# Fitting a nanobody to a YokE-like PH domain

How can a binder grip a surface where acidic, basic and greasy side chains lie close together? Burying a charge costs hydration, so each contact has to suit its immediate neighbours. Here the surface belongs to a YokE-like PH domain-containing protein from Paracholeplasma, and the binder is a nanobody.

Target sequence: MKFEEQLKQDGFVDERNLWVTAVIKNNAGVWFGAIGAGIASISKTRLISIKGTTVYILKPEKKVLKQVIQFELHELKKFQVKNAFFGIEYSLKIETIDFKEAYNINARKKVLKEMATIINNK

Starting nanobody: EVQLVESGGGLVQAGGFLRLSCELRGSTFDGYFIAWFRQAPGKEREFVAGMRKRAYYAEFVKGRFTISRDNAKSTVYLQMSSLKPEDTAIYFCARPGGGYVSLLAEDMEYWGRGTQVTVSS

Predicted complex (target, then binder):
């Protein structure tokens, strides 16, 4: 697992190994911030990970993981997981005071549910 | 046209203090993420600190710098303390094209011309 090794080496996960690959679902409309829709990034692939109480959103590029944003678990207003396509794909919505984004997630779905349980049962 | 105007750079001794200012002109100020990046010779620009509703800091800052904003003056401040020689760089103010937050340099549409910070030992 190339991403898993890189996440561990770069310090974006702990022994719980909580990470998923996510694809940005929607760059416009309701989920963008207060001023309106903008163009964030051409690449839509992200890694979402948890280490301790910190959530990282990362952009993978060749052999580097760049931080798009980080925030603490207590800053989350929404971490909402919905099943789609008969369990083949999940939708994830994340919201903080400064960040609002929706993702499609089609791998590591059990880990995604574990992350959601941790965040929403805090 | 949107302009970002940095000021406040200079030469200081290690352990010293500086306050950088970034004034946003030609745009509404409220609601935009404003970020500081820095670039030392031969290195890539790296995120230092930024602010929209809350502040974001690079790991290397570790409480030495504080970002704040004054909406009435359309200005963001970077208060730098405990300065080290490795903080020597050109400091740039930047803003994304829209009202989103990103710590990625490639997501910034507007850049200031930069202000030099030199920290001597």
């Amino acid at each position: 697992m190339k991403f898993e090794e890189q996440l561990k080496q770069d310090g974006f996960v702990d022994e719980r190994n909580l990470w998923v690959t996510a694809v940005i679902k929607n760059n416009a409309g309701v989920w963008f911030g207060a001023i309106g829709a903008g163009i964030a990034s051409i690449s839509k692939t992200r890694l979402i990970s948890i280490k301790g109480t910190t959530v990282y959103i990362l952009k993978p590029e060749k052999k580097v993981l760049k931080q798009v944003i980080q925030f603490e678990l207590h800053e989350l207003k929404k971490f909402q997981v919905k099943n789609a396509f008969f369990g083949i794909e999940y939708s994830l919505k994340i919201e903080t005071i400064d960040f609002k984004e929706a993702y499609n997630i089609n791998a590591r779905k059990k880990v995604l549910k574990e992350m959601a349980t941790i965040i929403n049962n805090k | 046209e949107v302009q970002l105007v940095e000021s406040g750079g200079g030469l200081v001794q290690a352990g010293g203090f500086l306050r950088l200012s970034c004034e946003l002109r030609g745009s509404t100020f409220d609601g935009y993420f404003i970020a500081w990046f820095r670039q030392a010779p031969g290195k890539e620009r790296e995120f230092v600190a930024g602010m929209r509703k809350r502040a974001y800091y690079a790991e290397f800052v570790k409480g030495r710098f504080t970002i704040s904003r004054d909406n009435a003056k359309s200005t963001v401040y970077l208060q730098m303390s405990s300065l080290k020689p490795e903080d020597t760089a050109i400091y740039f103010c930047a803003r994304p094209g829209g009202g989103y937050v990103s710590l990625l340099a490639e997501d910034m549409e507007y850049w200031g011309r930069g202000t030099q910070v030199t920290v001597s030992s």

All structures and binding outcomes here are computed, not measured. Residues are numbered sequentially along each chain, not by an antibody scheme. Swaps are always in the nanobody, and each mutant is built from and compared with the incumbent, the best design so far.

## Around target D98 and the nearby strands

Q: Is V101→R + E106→P predicted to favour binding or disfavour it?

A: It strongly disfavours it. In the incumbent's CDR3, V101 rests against target I69 and D98, while E106 forms salt bridges with target K59 and K66. The mutant has no reliable pose. Arginine may crowd the valine's site, and proline removes a charge and constrains the backbone; either could be responsible.

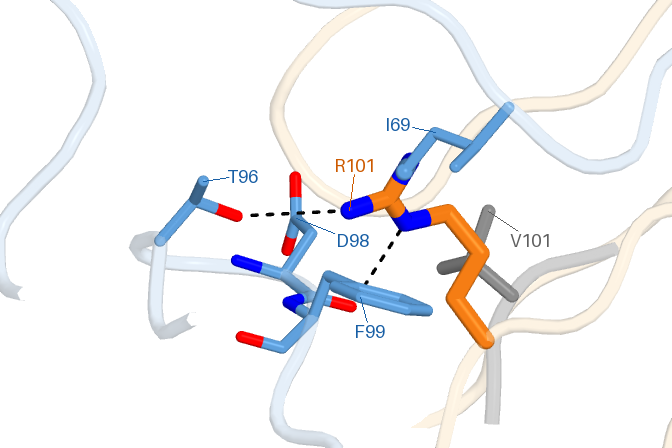
V101→R near target I69, T96, D98 and F99, with the old side chain gray, the new one orange and target residues blue. In every panel, a dashed line is a polar contact in that particular model; a bond that most other predictions lack is treated as absent in the text.

Q: Is predicted binding gained or reduced with G31→R + L104→D?

A: Greatly reduced, with no dependable pose. Binder G31, in CDR1, has no steady contact, but L104 lies against target K59, K66 and V68. Aspartate might seem suited to lysines, yet their stems are greasy, and leucine probably covers them better. The CDR1 swap may also contribute.

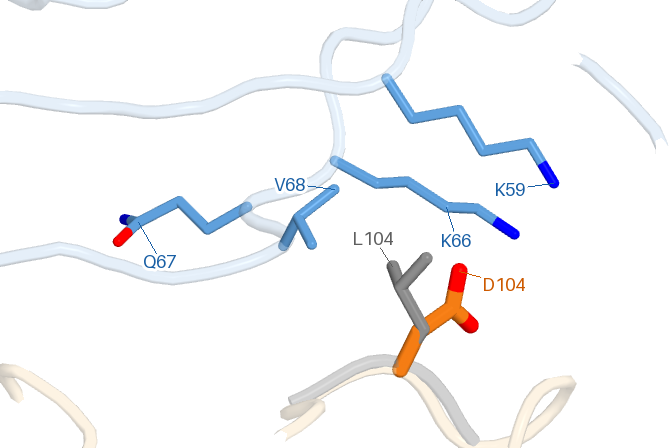
L104→D laid onto the incumbent's pose, beside target K59, K66, Q67 and V68.

Q: Does Y32→W + R52→H make a better predicted binder?

A: No, a worse one. Binder Y32 makes no lasting contact, whereas R52, in CDR2, forms a salt bridge with target D98 and a hydrogen bond to the target I97 backbone. Shorter, mostly neutral histidine may struggle to replace it, but the mutant's placement is too uncertain to tell.

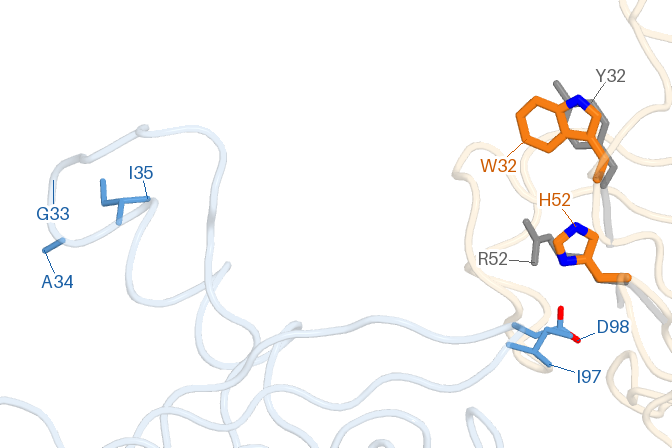
R52→H + Y32→W, with target G33, A34, I35, I97 and D98.

Q: Up, down or flat: what does D30→L + S102→M do to predicted binding?

A: Sharply down, and no convincing pose emerges. Binder D30 has no steady target partner and S102 only grazes target V68, so the contacts do not explain the loss.

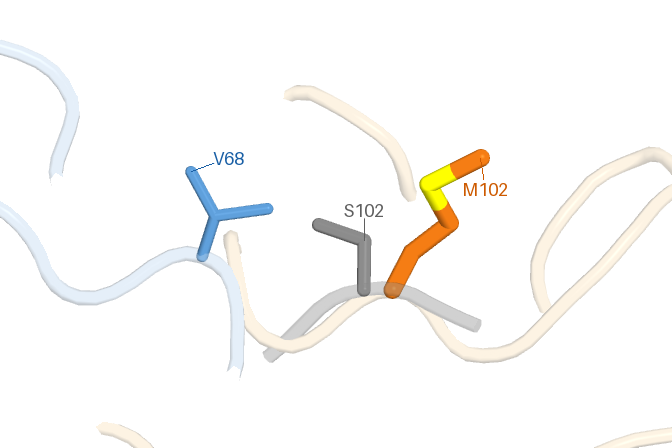
S102→M beside target V68.

Q: Should G31→M + R52→H favour binding or disfavour it?

A: The prediction disfavours it. Binder M31 stays out of steady contact. H52 touches and hydrogen-bonds to target D98, but lacks arginine's salt bridge and its bond to target I97. Both mutants carrying H52 fare worse, which casts suspicion on it without isolating it.

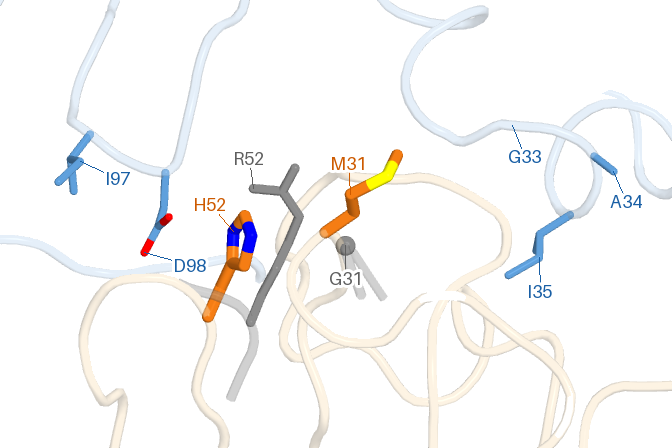
R52→H + G31→M, with target G33, A34, I35, I97 and D98.

## CDR3 along the target strands

Q: Is modelled binding gained or reduced with L104→M?

A: Neither; it is about unchanged, and the incumbent stays. Methionine covers the same target K59, K66 and V68, and binder L103 now leans on target Q67. This site apparently accepts either medium-sized hydrophobic side chain.

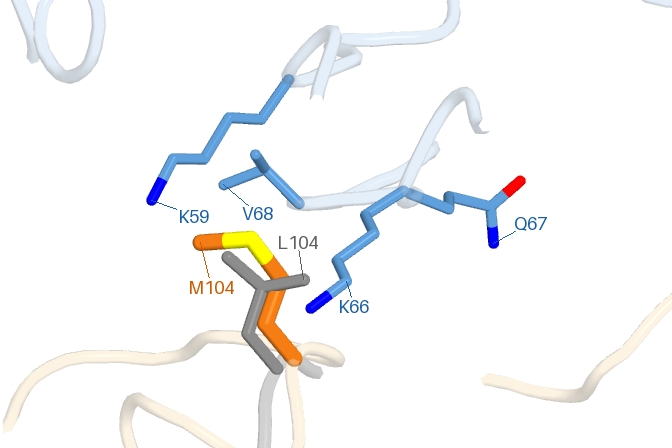
L104→M among target K59, K66, Q67 and V68.

Q: Does I34→M + L103→E make a better predicted binder?

A: Yes, and this mutant becomes the incumbent. Binder L103 made a backbone-to-backbone hydrogen bond with target V68. E103 keeps it, adds a hydrogen bond to target Q67 and fits against target V68 and I69. Glutamate's polar tip plausibly suits the glutamine. However, the pose shifts, and M34, though without steady contact in CDR1, may share the credit.

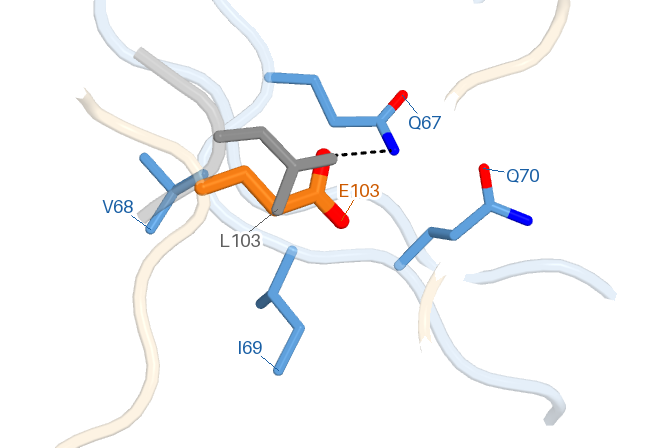
L103→E alongside target Q67, V68, I69 and Q70.

Q: Up, down or flat: where does Y100→F + E106→R send predicted binding?

A: Far down, leaving no trustworthy pose. Binder Y100 only brushes target G33 and A34. E106 now pairs with target K59 while sitting near the like-charged target E61. Arginine could attract E61 but would face the lysine, perhaps a poor trade. Losing the tyrosine hydroxyl may matter too.

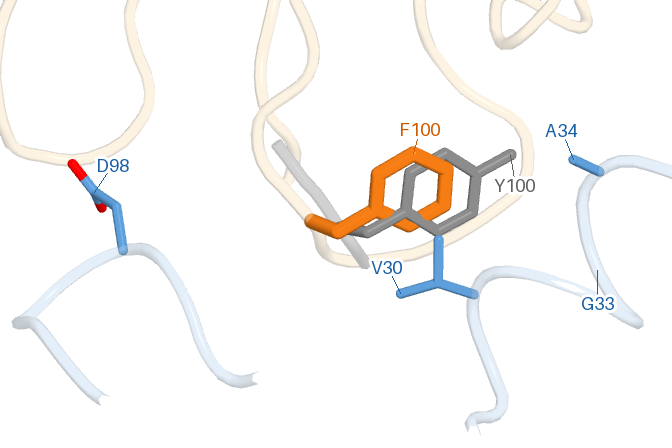
Y100→F laid onto the incumbent's pose, with target V30, G33, A34 and D98.

Q: Is S102→Y + L104→W expected to favour binding or disfavour it?

A: It heavily disfavours it, and the binder cannot be placed with confidence. Binder S102 skims target V68, and L104 covers that valine and target K59 and K66. Two large rings may overcrowd a site that accommodates serine with leucine or methionine.

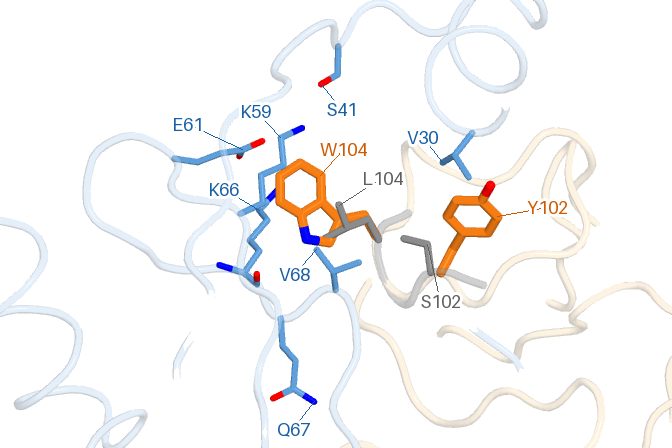
L104→W + S102→Y laid onto the incumbent's pose, near target K59, E61, K66, Q67 and V68.

## CDR2 at target D98, and the supporting loops

Q: Is predicted binding gained or reduced with R54→Y + Y56→E?

A: Much reduced, with no settled pose. Binder R54 forms a salt bridge with E75, in a target helix, and its backbone bonds to target D98. Y56 lies against target I69 and D98 and hydrogen-bonds to the latter. Removing a positive charge and adding a negative one probably suits this acidic patch poorly.

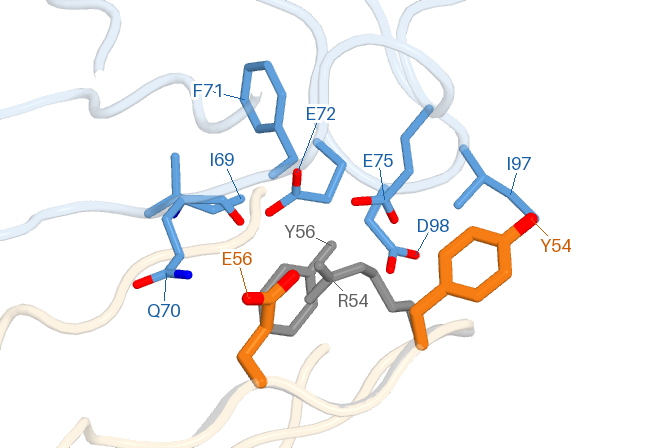
R54→Y + Y56→E laid onto the incumbent's pose, near target I69, E72, E75, I97 and D98.

Q: Does K53→Y make a better predicted binder?

A: Yes, and it takes over as incumbent. Binder K53 rested on target I97; tyrosine covers both I97 and D98 and keeps the backbone hydrogen bond to D98. The ring's broader surface likely explains the gain. Binder R52 loses its salt bridge with target D98, so that pairing appears dispensable.

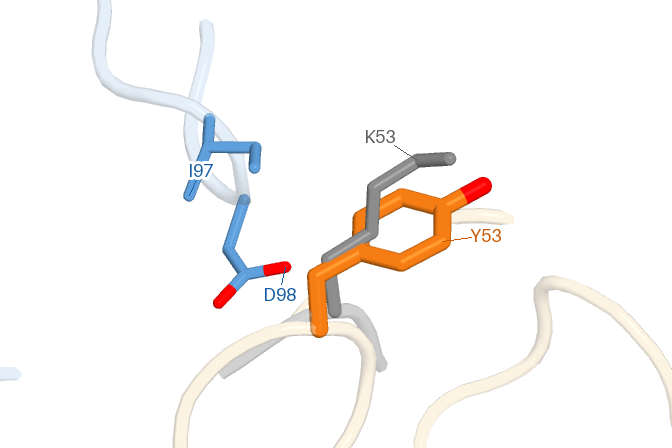
K53→Y against target I97 and D98.

Q: Up, down or flat: how does G31→D + G97→S affect predicted binding?

A: Essentially flat, so neither swap is kept. These binder positions, in CDR1 and CDR3, make no steady target contact before or after.

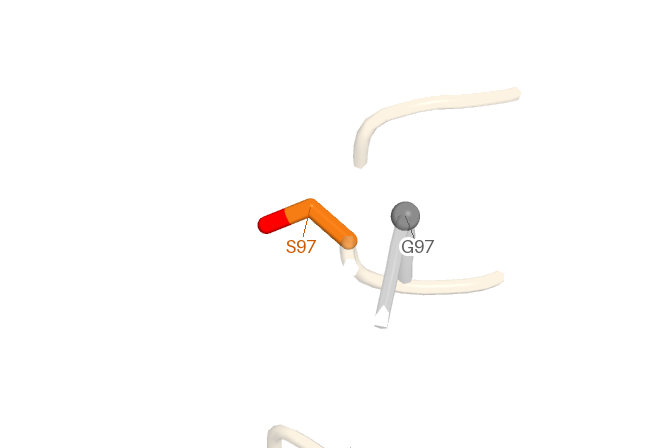
G97→S, with no target residue near enough to draw.

Q: Is R52→Y + R54→L predicted to favour binding or disfavour it?

A: It strongly disfavours it, and no credible pose remains. Binder R52 now lies against target D98 and bonds to its backbone, while R54 pairs with target E75. Losing both positive charges beside these acids is a likely cause, though the two effects cannot be separated.

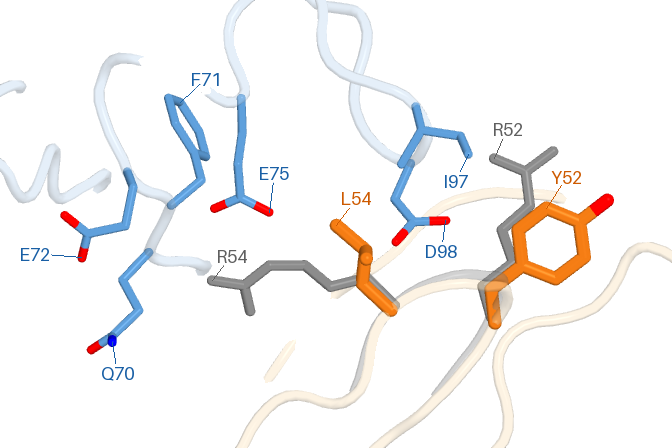
R54→L + R52→Y laid onto the incumbent's pose, near target Q70, E72, E75, I97 and D98.

Q: Is computed binding gained or reduced with G31→D + P96→A?

A: Gained, and both swaps enter the incumbent. Neither binder position touches the target steadily, before or after, so contacts offer no explanation. Replacing proline may let CDR3 settle differently. The earlier flat result with D31 points toward A96, but neither swap is tested alone.

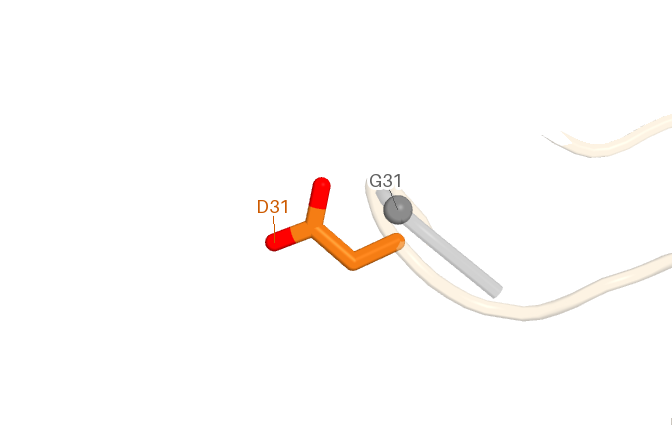
G31→D, with no target residue close enough to show.

Q: Does Y53→I + Y56→D make a better predicted binder?

A: No, a worse one. Binder I53 keeps the contact with target I97 and the backbone bond to target D98, but no longer covers D98. D56 touches only target I69, losing tyrosine's packing and hydrogen bond with D98. Binder R52 regains its salt bridge and shifts its backbone partner from target D98 to I97, while R54 bonds to the target Q70 backbone. These additions apparently cannot offset two lost rings and an acid placed near an acid.

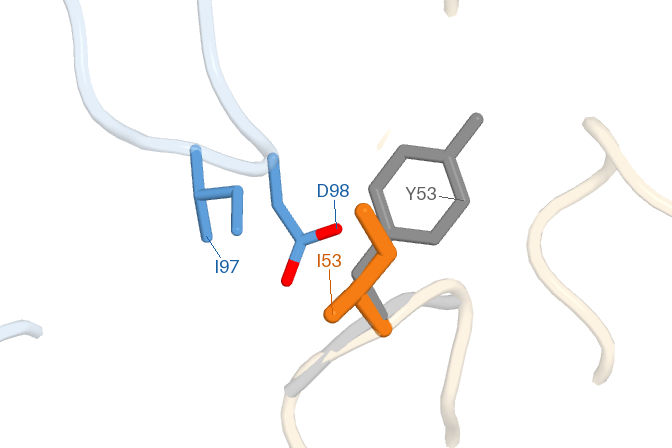
Y53→I beside target I97 and D98.

## The whole interface

The best design carries G31→D + I34→M + K53→Y + P96→A + L103→E. It has a confidently modelled interface and is predicted to bind far better than the starting nanobody.

Final nanobody: EVQLVESGGGLVQAGGFLRLSCELRGSTFDDYFMAWFRQAPGKEREFVAGMRYRAYYAEFVKGRFTISRDNAKSTVYLQMSSLKPEDTAIYFCARAGGGYVSELAEDMEYWGRGTQVTVSS

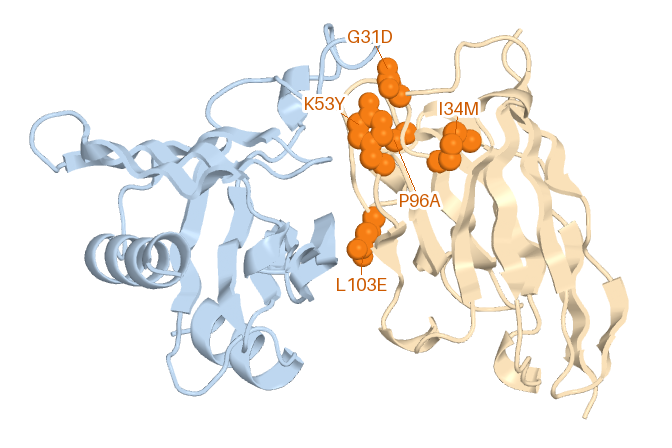
The final complex, with the target pale blue, the binder pale orange and side chains that differ from the start as orange spheres.

The predictions favour surrounding target D98 with CDR2: tyrosines at binder positions 53 and 56 also cover target I97 and I69, and arginines at 52 and 54 engage target D98 and E75. In CDR3, compact V101 sits against target I69 and D98, and Y100 packs against target G29 and V30, bonding to the G29 backbone. Along the strands, the models favour E103 bonding to target Q67 and the V68 backbone, leucine or methionine at 104, and E106 facing target K59.

They argue against replacing the CDR2 arginines, putting an acid at 56, adding bulk at 101 or 102, placing an acid or large ring at 104, and removing the negative charge at 106. Each of these warnings comes from paired swaps, so it is less certain than the preference for tyrosine over lysine at 53, which is tested alone.